Student: The target is a bacterial aspartyl protease: MTEITVETANPQDRAHWRSLKVIADTGAIFSVLPRAILEELSIAPYAEETFYLADGREIHRQLGDIFLRIDGKERTVPTIFGEPTDTPLLGVTALEILGFTVDPRSQKLEPTKMLLL

The starting minibinder is: MPDYRAIILDLVRRGANAGDDAEEALRILELLQRYSRMARRDGDREFSVNLRVAAPFHRRMHAEAVARAQ

Predicted complex (target, then binder):
């Protein structure tokens, strides 16, 4: 389990940042961040999608964009608006956009290397 | 079966680096939509949804890049 602290901001208002702890989850494609944090940053959702749980239930979640900073690297990435029961996750697309991988042995975030096949 | 995880990651990375290149942006959007339909046909609902999530993000990043270039 790779827990990291990230800084987040509204892509349209990079003067206001929030730090939060998330799990870097290479099993998740897209990030899930707490709705309360996204609302505090005034992130406006731009779409809604239907997701399917492992048991086949349907859930609906909104999508937004967040400006994410980790170790001096910063980029806009997509995020799902998380409900209170959702674990805050940093998904693999955010890692790819920012140029990080998770070392499977140490469970630490590392800059992406060509030899990490 | 296609490696939809690798496809999503490649297309998202390309989209993040496309800037205001309209031809690349259109190509990426078309590929995302095509692979989403393929995953749906293959019964892979998770990756069909994941590919659909990538499309609006890509579209917005391209629109922002175009706006910055003007």
């Amino acid at each position: 389990m790779t827990e990291i602290t990230v800084e987040t901001a509204n892509p349209q208002d990079r003067a206001h940042w929030r730090s939060l702890k998330v799990i870097a989850d290479t099993g998740a494609i897209f990030s899930v961040l707490p709705r309360a944090i996204l609302e505090e940053l005034s992130i406006a959702p731009y779409a809604e999608e239907t997701f399917y749980l492992a048991d086949g239930r349907e859930i609906h979640r909104q999508l937004g964009d967040i400006f994410l900073r980790i170790d001096g690297k910063e980029r806009t990435v997509p995020t799902i608006f998380g409900e209170p029961t959702d674990t805050p996750l940093l998904g693999v697309t955010a890692l790819e956009i920012l140029g990080f991988t998770v070392d499977p042995r140490s469970q630490k975030l590392e800059p992406t290397k060509m030899l990490l096949l | 079966m296609p490696d939809y995880r690798a496809i999503i990651l490649d297309l998202v990375r390309r989209g993040a680096n496309a800037g205001d290149d309209a031809e690349e942006a259109l190509r990426i959007l078309e590929l995302l939509q095509r692979y989403s339909r393929m995953a749906r046909r293959d019964g892979d609902r998770e990756f069909s949804v994941n590919l659909r999530v990538a499309a609006p993000f890509h579209r917005r990043m391209h629109a922002e890049a175009v706006a910055r270039a003007q």

Tutor: All structures and effects on binding here are a prediction model's best guesses, not measurements.

Student: What do the binder mutations L9Y and R13G do in step one?

Tutor: They give a poorer predicted binder. In the starting design, Leu9 rests against target Val92 and Arg13 forms a salt bridge with target Glu96. Glycine cannot keep that bridge, though the variant has no reliable placement to inspect.

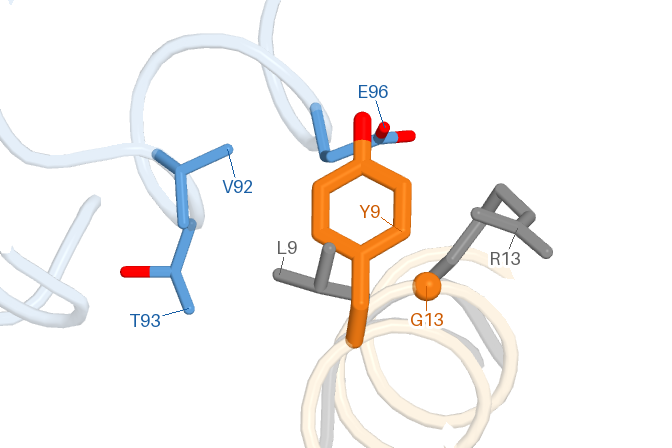
L9Y and R13G overlaid on the earlier pose near target Val92 and Glu96, with old side chains gray, new ones orange and target residues blue. In every panel, a dashed line is a polar contact in that particular model; the discussion ignores those that don't recur across predictions.

Student: What about R13K, A16K, R45W and V49S?

Tutor: Predicted binding is poorer than at the start, and the new contacts are uncertain. Binder Ala16 sits against target Ile97, and binder Val49 against target Phe51 and Tyr52. Lysine and serine may suit those greasy neighbours badly.

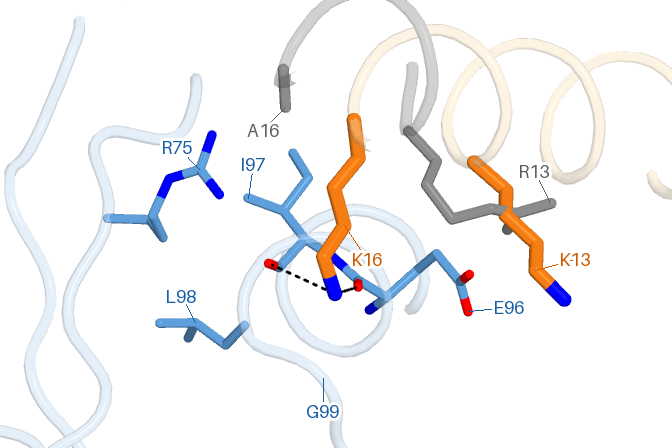
A16K and R13K beside target Arg75, Glu96 and Ile97.

Student: And F57D with R60K, in the third helix?

Tutor: Also a poorer predicted binder, with no dependable pose. Binder Phe57 covers target Thr76, Val77, Pro78 and Ile97, where burying a charge is probably costly. Lysine might also alter binder Arg60's salt bridge to target Asp65.

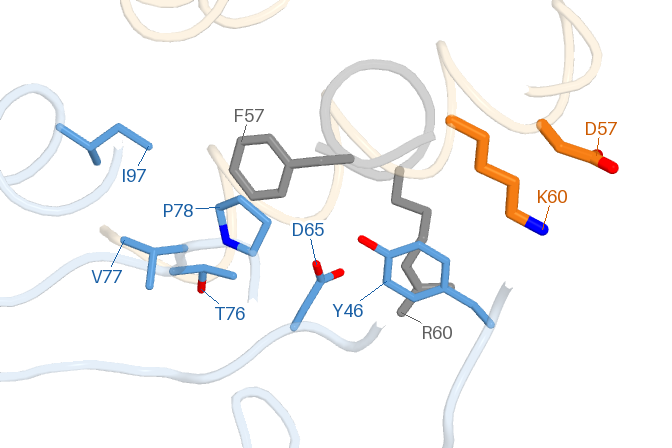
F57D and R60K overlaid on the earlier pose, near target Tyr46, Asp65 and Pro78.

Student: How does L9Y fare alongside R45L?

Tutor: The prediction is poorer, and the placement unclear. Tyrosine may be too bulky beside target Val92, but the pair also replaces binder Arg45, which lies against target Tyr52.

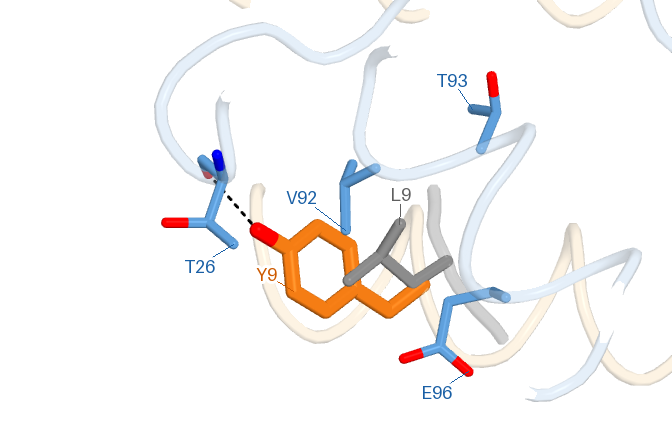
L9Y among target Thr26, Val92, Thr93 and Glu96.

Student: What comes of V49F and V53I?

Tutor: A poorer predicted binder. Both binder valines touch target Phe51, and Val53 also meets target Phe30 and Leu63. Larger side chains may overfill this patch, though no trustworthy pose confirms it.

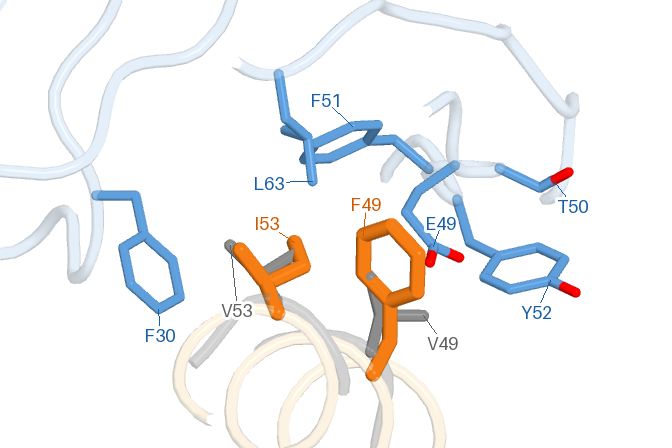
V53I and V49F near target Phe30, Phe51, Tyr52 and Leu63.

Student: And R5P with F57E?

Tutor: Expected binding is poorer, with the pose unresolved. Proline cannot make binder Arg5's hydrogen bond to the backbone of target Thr26, and glutamate brings charge to the largely nonpolar site of binder Phe57. Either could hurt.

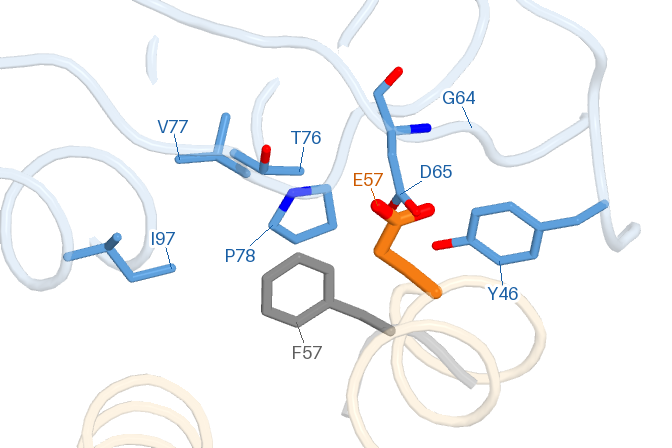
F57E overlaid on the earlier pose, near target Asp65, Thr76, Pro78 and Ile97.

Student: Step seven combines V49E, N50R, R52F and E64K.

Tutor: That too is a poorer predicted binder, and it cannot be placed reliably. Binder Arg52 can pair with target Glu49, whereas phenylalanine cannot. Charges also replace binder Val49 and Asn50, which lie on hydrophobic target residues. The starting design remains the running best.

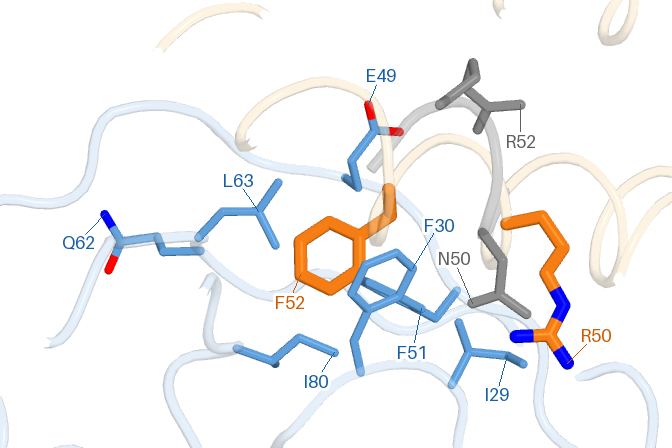
R52F and N50R overlaid on the earlier pose, near target Ile29, Phe30 and Glu49.

Student: What happens with M61Q and V66I?

Tutor: They make a far better predicted binder, which becomes the running best. Binder Gln61 touches target Thr76 as methionine did, while binder residue 66 has no lasting contact in either form. Binder Phe57 gains contact with target Asp65, but that hardly explains so large a gain.

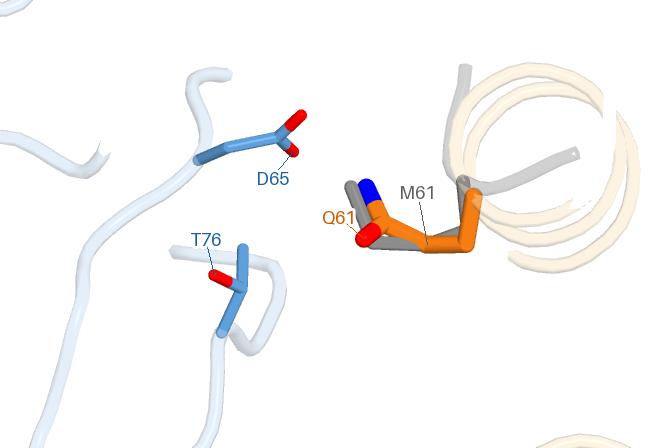
M61Q beside target Asp65 and Thr76.

Student: On that design, what do R13P, A16D, V53K and F57I do?

Tutor: Predicted binding is far poorer, with no credible pose. Proline may disrupt the first helix, and charged side chains replace binder Ala16 and Val53, which both rest on hydrophobic target residues.

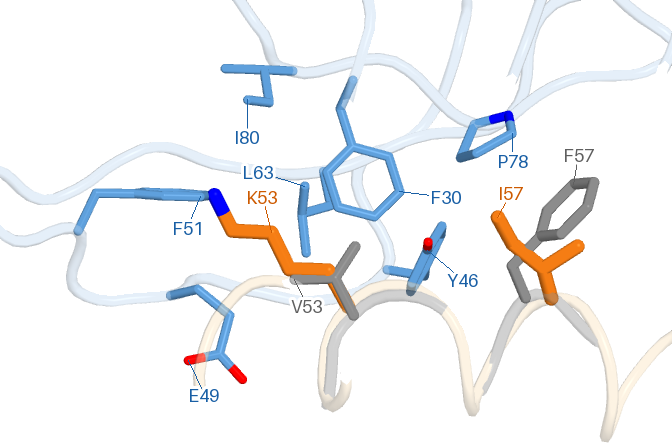
F57I and V53K overlaid on the earlier pose, near target Phe30, Phe51, Leu63 and Pro78.

Student: How about L9S and F47N?

Tutor: This is a better predicted binder, and both mutations carry forward. Binder Ser9 gives up leucine's contact with target Val92 but hydrogen-bonds to target Glu96. Binder Asn47 loses phenylalanine's contact with target Ile29, while binder Arg5 gains a hydrogen bond to the backbone of target Gly27. The new polar contacts may outweigh the lost packing.

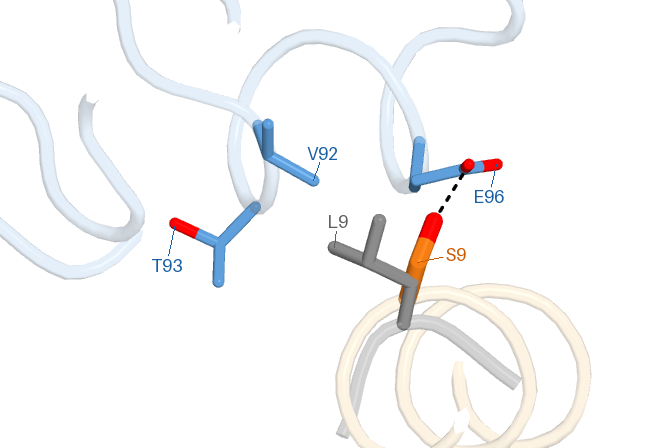
L9S beside target Val92, Thr93 and Glu96.

Student: And I8L with E46R?

Tutor: The pair yields a poorer predicted binder. Binder residue 8 touches target Ile29 either way. Binder Glu46 meets only target Tyr52, whereas arginine also bonds to its backbone and reaches target Leu53 and Ala54. Binder Ser9 stops packing against target Glu96, but the contacts do not clearly explain the decline.

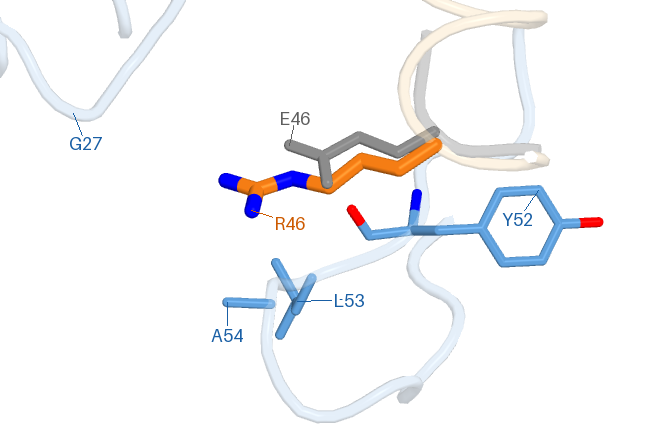
E46R beside target Gly27, Tyr52, Leu53 and Ala54.

Student: What if I8L and E46R come with S9L and P56D?

Tutor: Then predicted binding is better, and all four enter the running best. Binder Leu9 rests against target Val92 and Glu96, and binder Arg46 bonds to the backbones of target Gly27 and Tyr52, although binder Arg5 lets go of Gly27. Binder residue 56 has no steady contact before or after. The difference from the previous step lies in S9L, P56D or both, plausibly through leucine's restored packing.

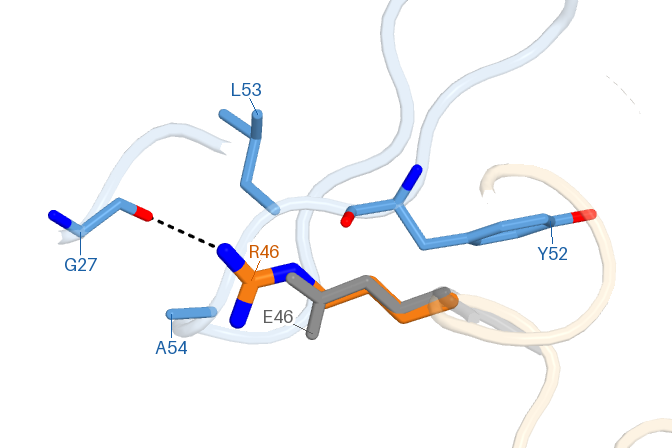
E46R with target Gly27, Tyr52, Leu53 and Ala54 around it.

Student: What do R5M and R46I change?

Tutor: Predicted binding is about the same, so the running best stays. Both binder positions lose their hydrogen bonds to the target backbone, yet Met5 still touches target Ile29, and Ile46 target Tyr52, Leu53 and Ala54. Packing may matter more here than those bonds.

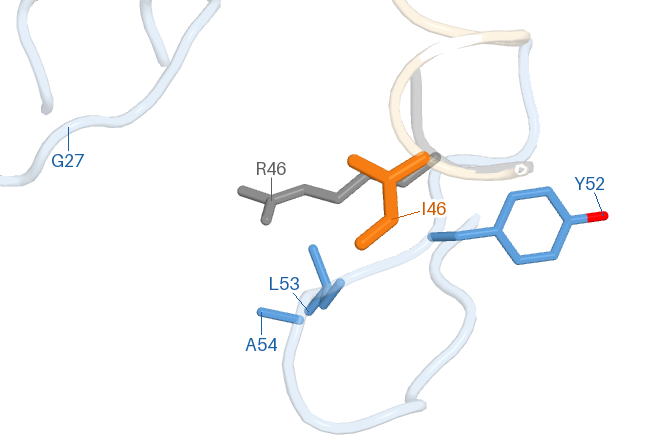
R46I near target Gly27, Tyr52, Leu53 and Ala54.

Student: Step fourteen brings R5N, A16F, N50T and F57D.

Tutor: The result is a far poorer predicted binder with no settled pose. Aspartate at binder position 57 removes the ring and would face target Asp65, a like charge, though the other mutations may contribute.

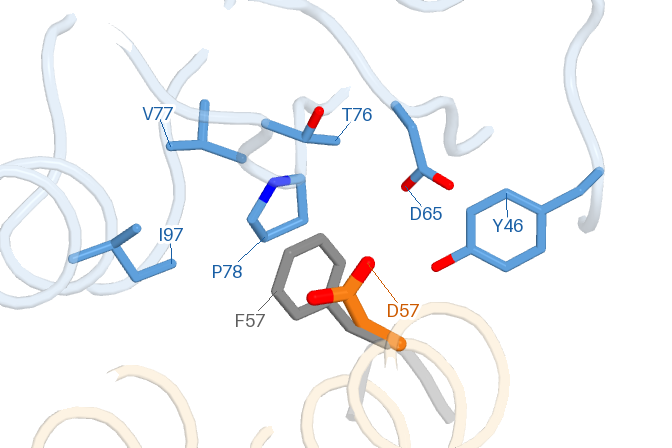
F57D overlaid on the earlier pose, near target Asp65, Thr76, Pro78 and Ile97.

Student: And A6G, L26R, R46E and V53L?

Tutor: Modelled binding is poorer. Binder Glu46 keeps none of arginine's contacts. Binder Leu53 retains valine's partners and adds target Glu49, but binder Val49 loses target Phe51, perhaps through crowding. Binder positions 6 and 26 make no steady target contact, though mutating them could affect the fold.

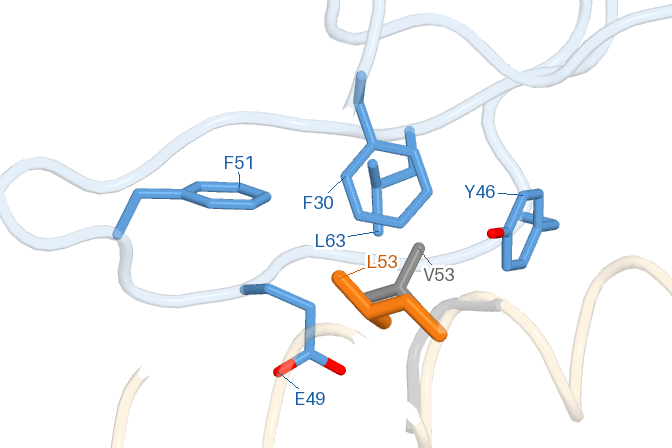
V53L among target Phe30, Glu49, Phe51 and Leu63.

Student: How do V12F and A16L fare?

Tutor: They make a poorer predicted binder. Binder Phe12 reaches target Pro78 as well as Thr93 and Ile97, but binder Leu16 loses alanine's backbone hydrogen bond to target Arg75. Binder Leu9, Phe57 and Gln61 also shed contacts, suggesting that the added bulk props the surfaces apart.

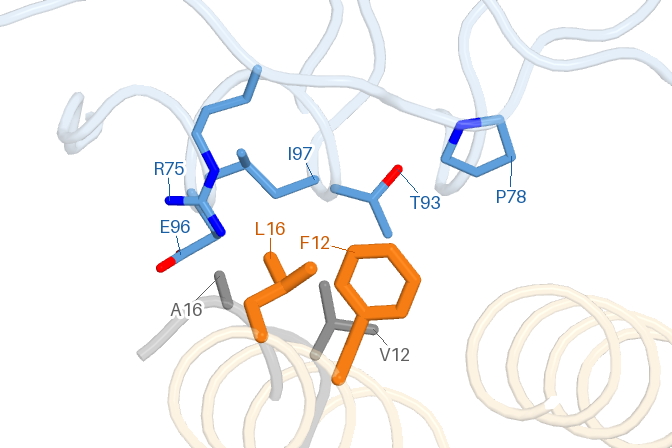
V12F and A16L near target Arg75, Pro78, Thr93 and Ile97.

Student: What about R5N, L9W, R60V and Q61H?

Tutor: That is a far poorer predicted binder, and its pose shifts. Binder Trp9 spreads onto target Gly27, Ala28 and Ile29, while binder Asn5 loses touch with the target. The salt bridge to target Asp65 goes, as does binder Ala16's hold on target Arg75 and Ile97. The new contacts apparently fail to compensate.

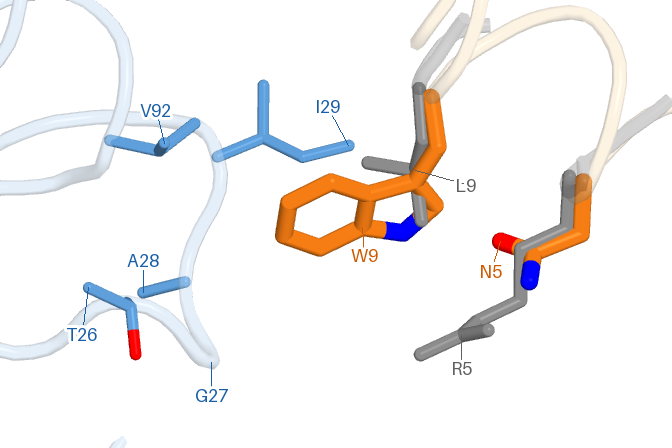
L9W and R5N near target Thr26, Ile29 and Val92, with the old binder overlaid on the new pose.

Student: And R13G, A16L, V53F and F57L?

Tutor: Predicted binding is far poorer, with no reliable placement. Glycine removes the bridge to target Glu96, and larger residues at binder positions 16 and 53 may crowd their sites.

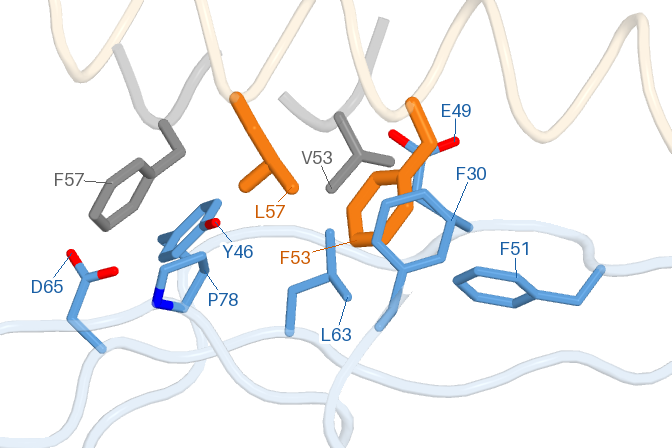
V53F and F57L near target Phe30, Phe51, Leu63 and Pro78.

Student: Which design is best overall?

Tutor: The one from step twelve, a far better predicted binder than the start, with a confidently modelled interface. It carries I8L, E46R, F47N, P56D, M61Q and V66I: MPDYRAILLDLVRRGANAGDDAEEALRILELLQRYSRMARRDGDRRNSVNLRVAADFHRRQHAEAIARAQ

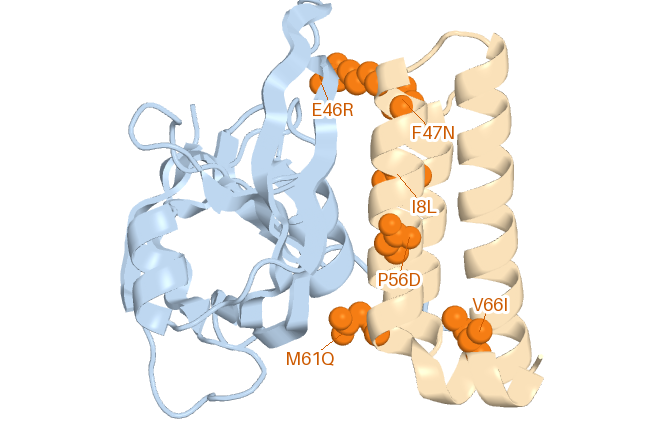
The final complex, with the target pale blue, the binder pale orange and side chains that differ from the start as orange spheres.

Student: So what does this target want from a binder?

Tutor: The predictions favor closely fitted nonpolar packing from two helices. On the binder's first helix, Leu8, Leu9, Val12 and a small Ala16 cover target Ile29, Val92, Thr93 and Ile97. On its third, compact Val49 and Val53 meet the patch around target Phe51, aromatic Phe57 lies over target Pro78, and Gln61 touches target Thr76. Binder Arg13, Arg52 and Arg60 pair with target Glu96, Glu49 and Asp65, respectively, while binder positions 5 and 46 accept arginine or suitable nonpolar side chains.

Because the mutations come in groups, lessons about single positions are inferences. Still, the predictions favor keeping those salt bridges, and avoiding charge at binder positions 16, 49, 53 and 57, large rings at 9 and 12, and extra bulk at 16 and 53.